# Side-chain substitutions in an antibody Fv directed at antitoxin HigA-2

The target was the antitoxin HigA-2 from Pseudomonadota: MSDILKAVHKTAKGLQKSGAINKTTMRKFDALCLTTIHEFTPEQVRTLRQKNNLSQPVFARYFNVSDKLVKKWEQGESKPRGAALKMLSLAEKKGLEVIA

The starting Fv, numbered sequentially along each chain, was: VH: EVQLQESGPSLVKPSQTLSLTCSVTGDSFSSIIWSWIRKFPGNKLEYMGYIIKNRFTAYHPSLKSRISITRDTSKNQYYLQLNSVTTEDTATYYCASGFGSVWGAGTTVTVSS VL: DIVLTQSPATLSVTPGDSVSLSCRASQSISSNLHWYQQKSHESPRLLIKYASTRVSGIPSRFSGSGSGTDFTLSINSVETEDFGMYFCQQSYTDVGTFGGGTKLEIK

The predicted pose of the binder on its target:
Amino acid sequence: MSDILKAVHKTAKGLQKSGAINKTTMRKFDALCLTTIHEFTPEQVRTLRQKNNLSQPVFARYFNVSDKLVKKWEQGESKPRGAALKMLSLAEKKGLEVIA
Amino acid sequence: EVQLQESGPSLVKPSQTLSLTCSVTGDSFSSIIWSWIRKFPGNKLEYMGYIIKNRFTAYHPSLKSRISITRDTSKNQYYLQLNSVTTEDTATYYCASGFGSVWGAGTTVTVSS
Amino acid sequence: DIVLTQSPATLSVTPGDSVSLSCRASQSISSNLHWYQQKSHESPRLLIKYASTRVSGIPSRFSGSGSGTDFTLSINSVETEDFGMYFCQQSYTDVGTFGGGTKLEIK
Repeated sequence: MSDILKAVHKTAKGLQKSGAINKTTMRKFDALCLTTIHEFTPEQVRTLRQKNNLSQPVFARYFNVSDKLVKKWEQGESKPRGAALKMLSLAEKKGLEVIA
Repeated sequence: EVQLQESGPSLVKPSQTLSLTCSVTGDSFSSIIWSWIRKFPGNKLEYMGYIIKNRFTAYHPSLKSRISITRDTSKNQYYLQLNSVTTEDTATYYCASGFGSVWGAGTTVTVSS
Repeated sequence: DIVLTQSPATLSVTPGDSVSLSCRASQSISSNLHWYQQKSHESPRLLIKYASTRVSGIPSRFSGSGSGTDFTLSINSVETEDFGMYFCQQSYTDVGTFGGGTKLEIK
């Protein structure tokens, strides 16, 4: 976790203790700040989707990306990066409810 | 494990609105996709549509103008509303999770004058 | 729309026979194909998901294969409780579609 993320996490923890943000919001923030990001292969994307019994279109809606992009990921025509990669990593480690 | 149960009328008159309820038990309500599927006389299945996160719906194109799927998280229920029914809407209606991984018991609805 | 064509429409067999049910998609759906069984007066039951993955609790005599457009459900040594309707379903499109079904009946 970068020094910036550590500082932001510490600030959010203080806000929770003061009651400025609720427990559910803090849990989502903790997961985002602490989750290790790693590359996803086409098979890893497919496995995450299928283990959760999702269709490609529904998976796309869950991660706020196009259905076409999910199909490209699973075919190896592109790979997840940026915000999508973070959300995939978060969902893999902590479950889909964290990114809802 | 998820358990699903449909409830609603068994007889509806043409031009009326069909309203069905699916009650969900045995699972975390934070999951996920809730679907309606119907089976016509003659063993034809039709995926009517789904809802996720109370926000995103998708509907079969032939039903899009008259279908609504909604969810009440506080009651662990989701609903089907089908407007302006005809005798061609006579079917057994199932609620299901996801694309059909778990199914309710089904409820038979007859549309007849 | 993606059309799924199941064949044969009816398959008459004796318990102990091994059978194959066909589902053909009008375009490639990769492995996004699922198989269901529905017995009289029961709800459909998911047997095979994603073309070849058997659902937990489904007997090992059921297996699925195929990718793209051609898919097969195989039942090795049919048992009396296996008679009923079998449907395939694609989940490649937003609102998926079902095949017309194959009736497996006793000869």

All structures and outcomes were computed rather than measured, with each effect inferred by comparing predicted interfaces.

## Trial 1

Changing heavy-chain Tyr50 to His (CDR-H2) and Phe99 to Met (CDR-H3) was likely a large setback for binding. Tyr50 had rested against target Val58 and hydrogen-bonded to Arg61, while Phe99 had lain against target Asn53. The variant could not be placed reliably, so its contacts were unknown and neither substitution could be singled out. The starting sequence remained the parent.

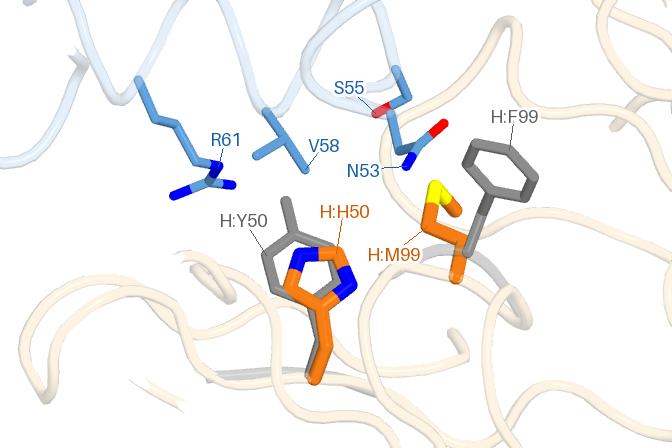
Heavy-chain Tyr50 to His and Phe99 to Met, laid onto the parent's pose, with old side chains gray, new ones orange and target Asn53, Val58 and Arg61 blue. Each close-up shows one of several predicted models, with close polar atoms joined by dashes; only those that persist from model to model count as bonds in the text.

## Trial 2

For heavy-chain Ile33 to Gln (CDR-H1), the model expected binding to rise. Isoleucine had packed against Val58 in a target helix, whereas the polar glutamine only grazed it. The contacts therefore did not explain the gain. This variant became the parent sequence.

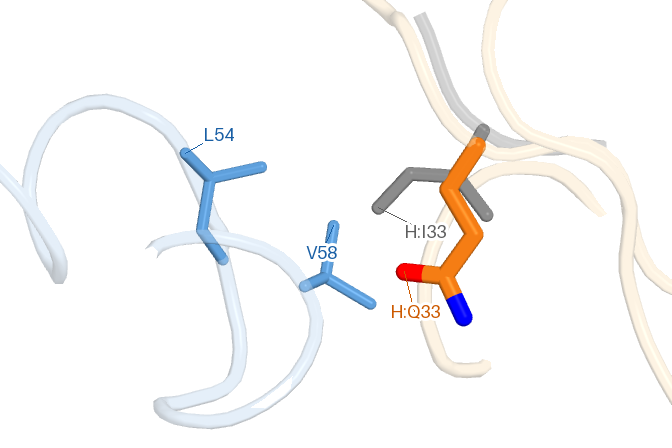
Heavy-chain Ile33 to Gln, with target Leu54 and Val58.

## Trial 3

With heavy-chain Ala58 to Trp (CDR-H2) and light-chain Asn32 to Leu (CDR-L1), predicted binding moved sharply downward. Ala58 had just brushed target Arg61, and Asn32 had hydrogen-bonded to target Arg49. No dependable complex emerged. Crowding by tryptophan or leucine's inability to accept a hydrogen bond could each have contributed, and neither substitution was kept.

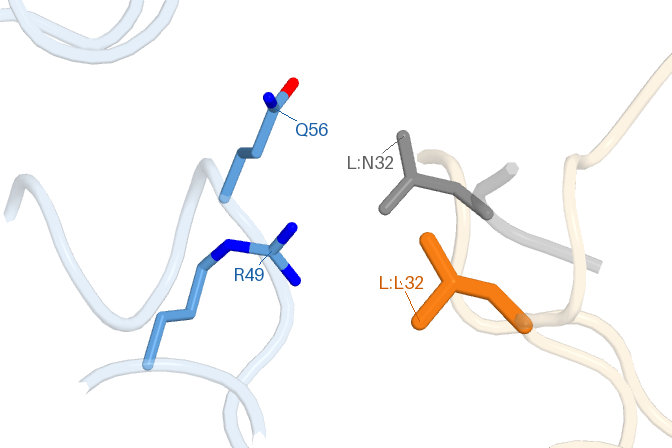
Light-chain Asn32 to Leu, with target Arg49 and Gln56.

## Trial 4

Changing heavy-chain Tyr50 to Asp and light-chain Ser31 to Gly (CDR-L1) was likely a setback. Aspartate exchanged the ring's packing on target Val58 for a salt bridge to Arg61, and glycine lost serine's marginal contact with target Gln50. Heavy-chain Ile52 additionally reached target Tyr62. The charge pair may have been poor compensation for uncovering a hydrophobic side chain, although the glycine could also have mattered. The parent sequence stood.

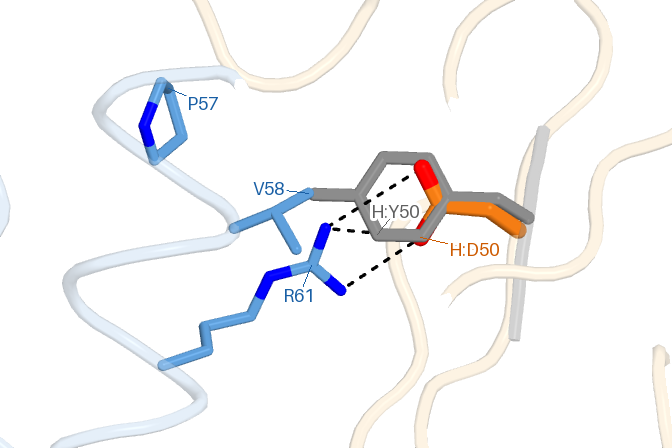
Heavy-chain Tyr50 to Asp, with target Pro57, Val58 and Arg61.

## Trial 5

For light-chain Tyr50 to Phe (CDR-L2) and Tyr92 to Phe (CDR-L3), the model expected binding to hold. Phe50 gave up the hydrogen bond to the backbone of target Leu54, but stayed against Gln50 and also met Asn53. Phe92 preserved both the packing and the backbone hydrogen bond with target Lys71, while the heavy-chain Thr57 backbone gained a bond to target Arg61. Both hydroxyls seemed dispensable, but the pair was not adopted.

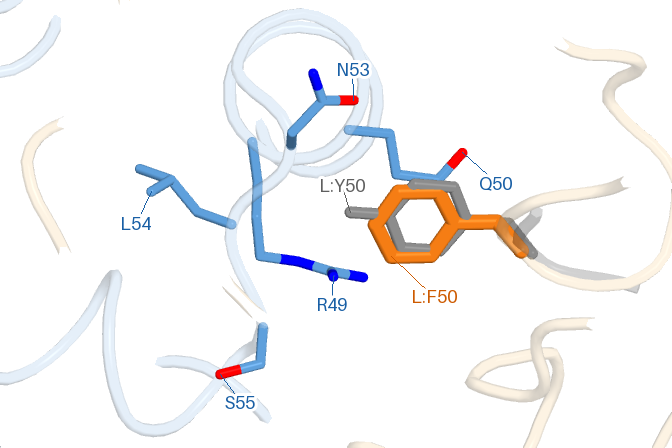
Light-chain Tyr50 to Phe, with target Gln50, Asn53 and Leu54.

## Trial 6

Heavy-chain Ile32 to Val (CDR-H1) left predicted binding essentially level. Isoleucine had contacted target Leu54 and Tyr62, and the shorter valine retained only Tyr62. The reach to Leu54 apparently contributed little. The parent sequence kept Ile32.

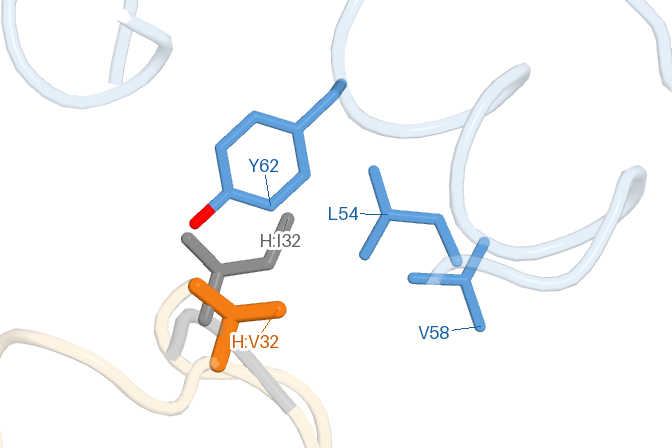
Heavy-chain Ile32 to Val, with target Leu54 and Tyr62.

## Trial 7

Changing heavy-chain Ile52 to Trp (CDR-H2) and light-chain Ser31 to His was likely a step backward. Isoleucine had sat against target Val58 and Arg61, whereas tryptophan lay against Arg61 and Tyr62. Histidine found no lasting partner, and heavy-chain Ile32 lost target Leu54. The bulky indole may have fitted poorly beside Val58, though its effect was not isolated. Both substitutions were discarded.

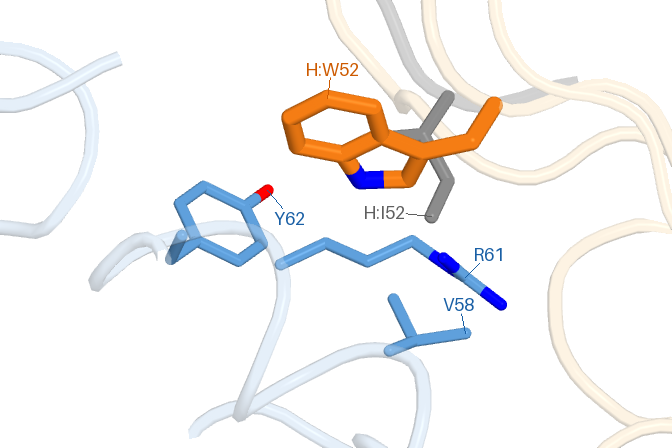
Heavy-chain Ile52 to Trp, with target Val58, Arg61 and Tyr62.

## Trial 8

For light-chain Tyr50 to Ile, the model expected binding to fall steeply. Isoleucine still touched target Gln50 but could not bond to the Leu54 backbone. New contacts did not compensate: heavy-chain Phe99 met target Leu54 and formed a backbone hydrogen bond with Asn53, against which heavy-chain Ser101 also settled. Because phenylalanine had lost the same Leu54 bond at no evident cost in trial 5, the missing flat ring was the more plausible cause. The parent sequence was unchanged.

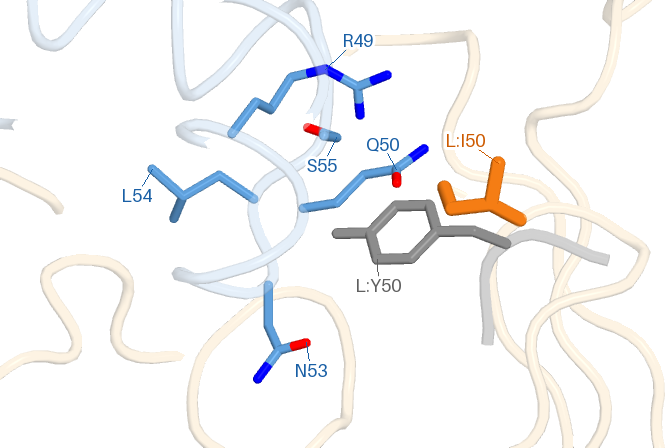
Light-chain Tyr50 to Ile, with target Gln50, Asn53 and Leu54.

## Trial 9

With heavy-chain Ile52 to Leu and light-chain Tyr50 to Phe, predicted binding moved upward. Leucine, like isoleucine, packed on target Val58 and Arg61, and Phe50 again traded the Leu54 backbone bond for contact with target Asn53. The neutral result of trial 5 suggested that leucine's different branching helped, but neither substitution was tested alone. Both entered the parent sequence, joining heavy-chain Gln33.

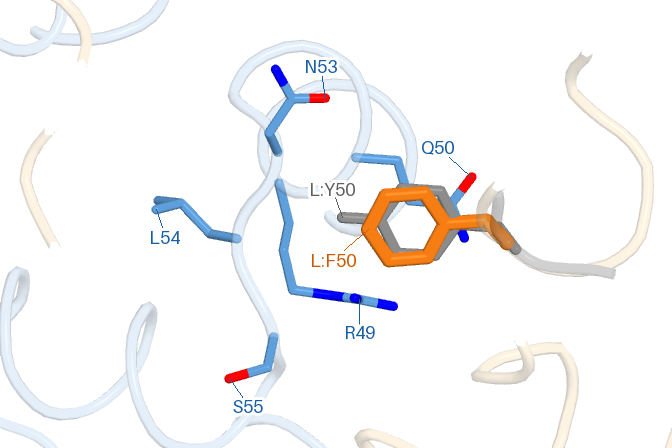
Light-chain Tyr50 to Phe, with target Gln50, Asn53 and Leu54.

## Trial 10

Changing heavy-chain Ile32 to Lys and Tyr50 to Thr was likely a severe setback. Lysine kept isoleucine's contacts with target Leu54 and Tyr62, reached Leu96 and bonded to Tyr62 through its own backbone. Threonine, however, replaced neither tyrosine's packing on target Val58 nor its hydrogen bond to Arg61. Light-chain Asp94 (CDR-L3) also lost its contact with target Pro57 and its salt bridge to Arg61. These losses pointed toward the missing ring, although a charge beside hydrophobic residues may have been costly too. The pair was dropped.

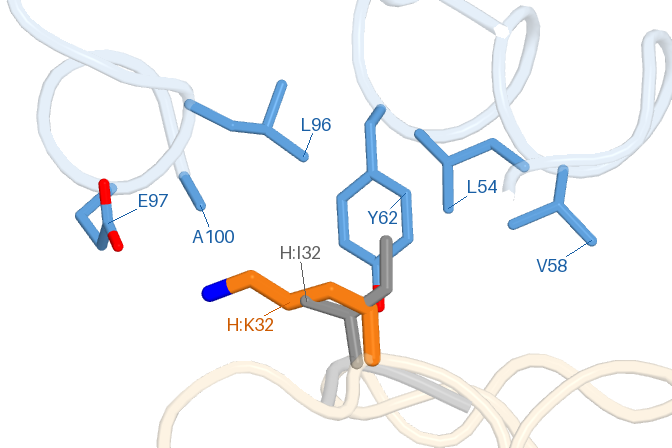
Heavy-chain Ile32 to Lys, with target Leu54, Tyr62 and Leu96.

## Trial 11

For heavy-chain Tyr50 to Trp, the model expected binding to stay about the same. Tryptophan still covered target Val58 and packed against Arg61 instead of hydrogen-bonding to it, while light-chain Asp94 lost target Pro57. A large aromatic surface thus seemed to matter more than the hydroxyl. Tyr50 was retained.

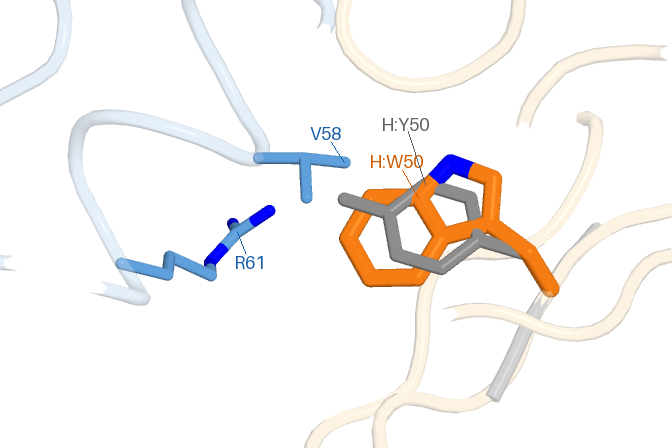
Heavy-chain Tyr50 to Trp, with target Val58 and Arg61.

## Trial 12

Returning heavy-chain Leu52 to Ile while changing light-chain Ser31 to Lys sent predicted binding downward. Position 52 kept target Val58 and Arg61, but lysine made no stable contact. Light-chain Asn32 lost its hydrogen bonds to target Arg49 and Gln56, and light-chain Phe50 lost Asn53, while heavy-chain Ile32 and Lys53 gained target Leu96 and Tyr62, respectively. The reversion may have undone an earlier gain, or the positive charge may have disturbed the region near Arg49. Neither substitution was carried forward.

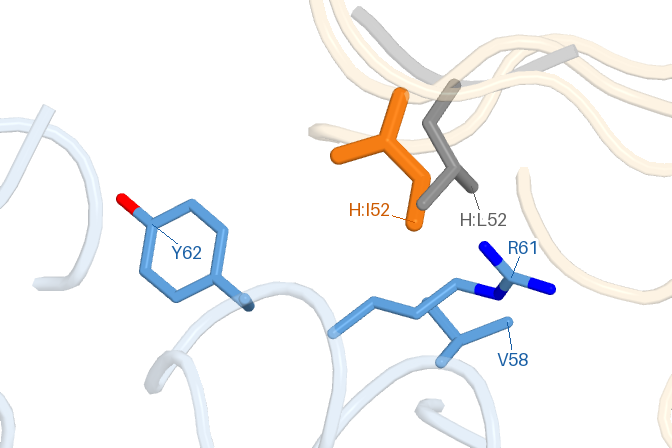
Heavy-chain Leu52 to Ile, with target Val58, Arg61 and Tyr62.

## Trial 13

Heavy-chain Phe56 to Tyr (CDR-H2) was likely of little consequence. The ring remained against target Arg61 and its new hydroxyl hydrogen-bonded to that residue, but heavy-chain Tyr50 lost its own bond to the same arginine. One interaction appeared simply to replace the other, and Phe56 stayed in the parent sequence.

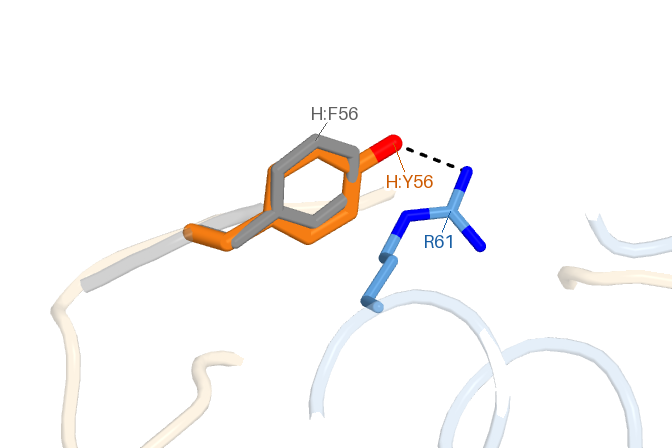
Heavy-chain Phe56 to Tyr, with target Arg61.

## Trial 14

For heavy-chain Tyr50 to Asn, the model expected binding to fall. Asparagine held neither target Val58 nor Arg61, and light-chain Asp94 lost target Pro57. Since tryptophan had also cost the Pro57 contact without evident harm, the likelier cause was that a short polar side chain could not span Val58 and Arg61. The substitution was not kept.

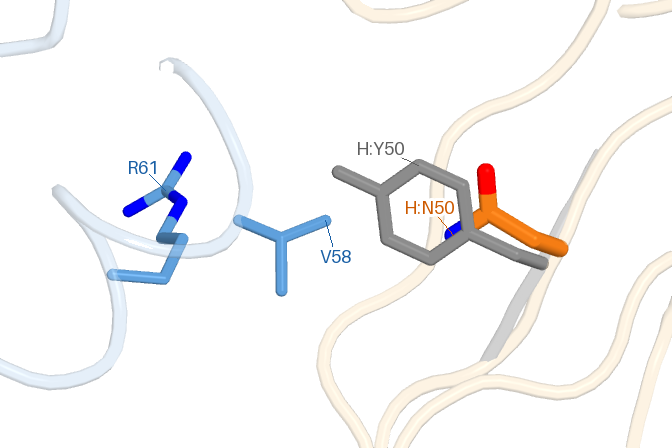
Heavy-chain Tyr50 to Asn, with target Val58 and Arg61.

## Trial 15

Light-chain Ser31 to Thr shifted predicted binding in neither direction. Threonine turned serine's glancing contact with target Gln50 into a hydrogen bond. Such a bond, if exposed, may merely replace one to water, which would explain the absence of a gain. Ser31 was retained.

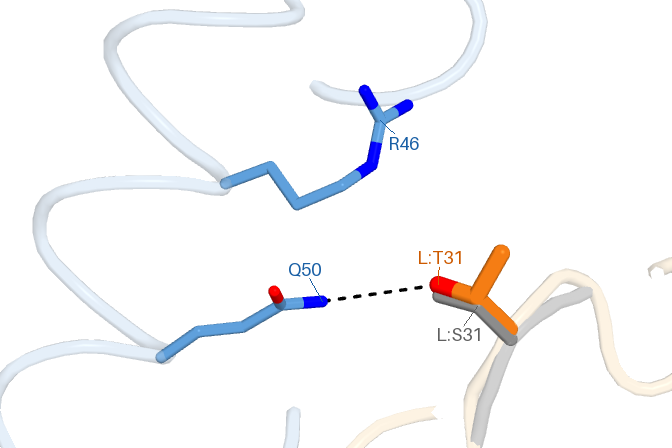
Light-chain Ser31 to Thr, with target Arg46 and Gln50.

## Trial 16

Changing heavy-chain Leu52 to Asp and Phe99 to Leu was likely a setback. Aspartate formed a salt bridge with target Arg61 but gave up leucine's packing on Val58 and Arg61. Leu99 kept target Asn53 and added Leu54, and heavy-chain Lys53 met target Tyr62. As in trial 4, a charge pair seemed a poor exchange for nonpolar cover, although losing the Phe99 ring may have contributed. The parent sequence stood.

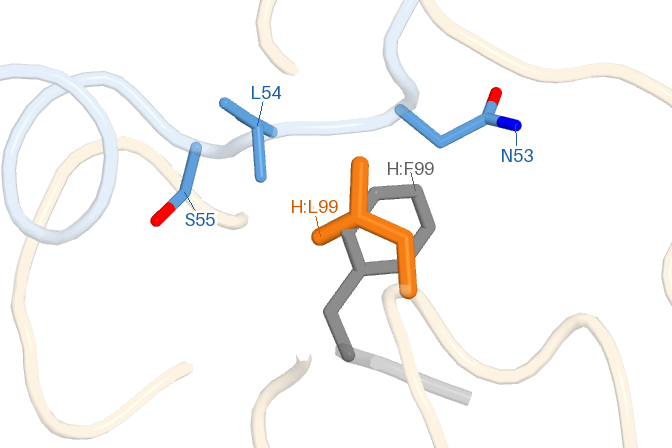
Heavy-chain Phe99 to Leu, with target Asn53, Leu54 and Ser55.

## The best design and the preferences of the target

The best design came from trial 9 and carried heavy-chain Ile33 to Gln, heavy-chain Ile52 to Leu and light-chain Tyr50 to Phe. Its interface was modelled with confidence, and it was predicted to bind far better than the starting Fv.

Its sequence was: VH: EVQLQESGPSLVKPSQTLSLTCSVTGDSFSSIQWSWIRKFPGNKLEYMGYILKNRFTAYHPSLKSRISITRDTSKNQYYLQLNSVTTEDTATYYCASGFGSVWGAGTTVTVSS VL: DIVLTQSPATLSVTPGDSVSLSCRASQSISSNLHWYQQKSHESPRLLIKFASTRVSGIPSRFSGSGSGTDFTLSINSVETEDFGMYFCQQSYTDVGTFGGGTKLEIK

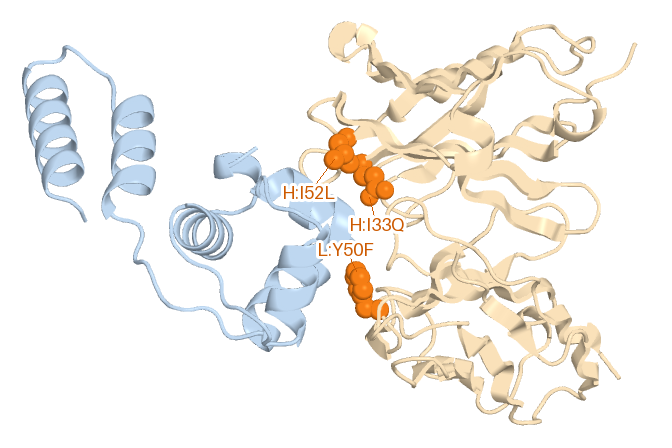
The whole final complex, with the target pale blue, the Fv pale orange and side chains that differ from the start as orange spheres.

Around target Val58 and Arg61, the predictions favored broad, uncharged packing: tyrosine or tryptophan at heavy-chain position 50, leucine at 52 and phenylalanine or tyrosine at 56. Glutamine was preferred to isoleucine at heavy-chain position 33, for reasons that remained unclear, and isoleucine or valine at 32 served against target Tyr62.

Beside target Gln50 and the Asn53 loop, the predictions favored an aromatic ring at light-chain position 50, and either ring tested at light-chain position 92 served against target Lys71. The best design also kept heavy-chain Phe99 and light-chain framework Lys49 on target Asn53, light-chain Asn32 bonded to Arg49 and Gln56, and light-chain Asp94 paired with Arg61, although none was tested alone.

The predictions argued against small polar residues at heavy-chain position 50, against replacing the light-chain ring at 50 with isoleucine and, on the evidence of paired substitutions only, against aspartate or tryptophan at heavy-chain position 52. Added hydrogen bonds brought no predicted gain by themselves, and variants that traded packing on Val58 for a salt bridge to Arg61 fared worse.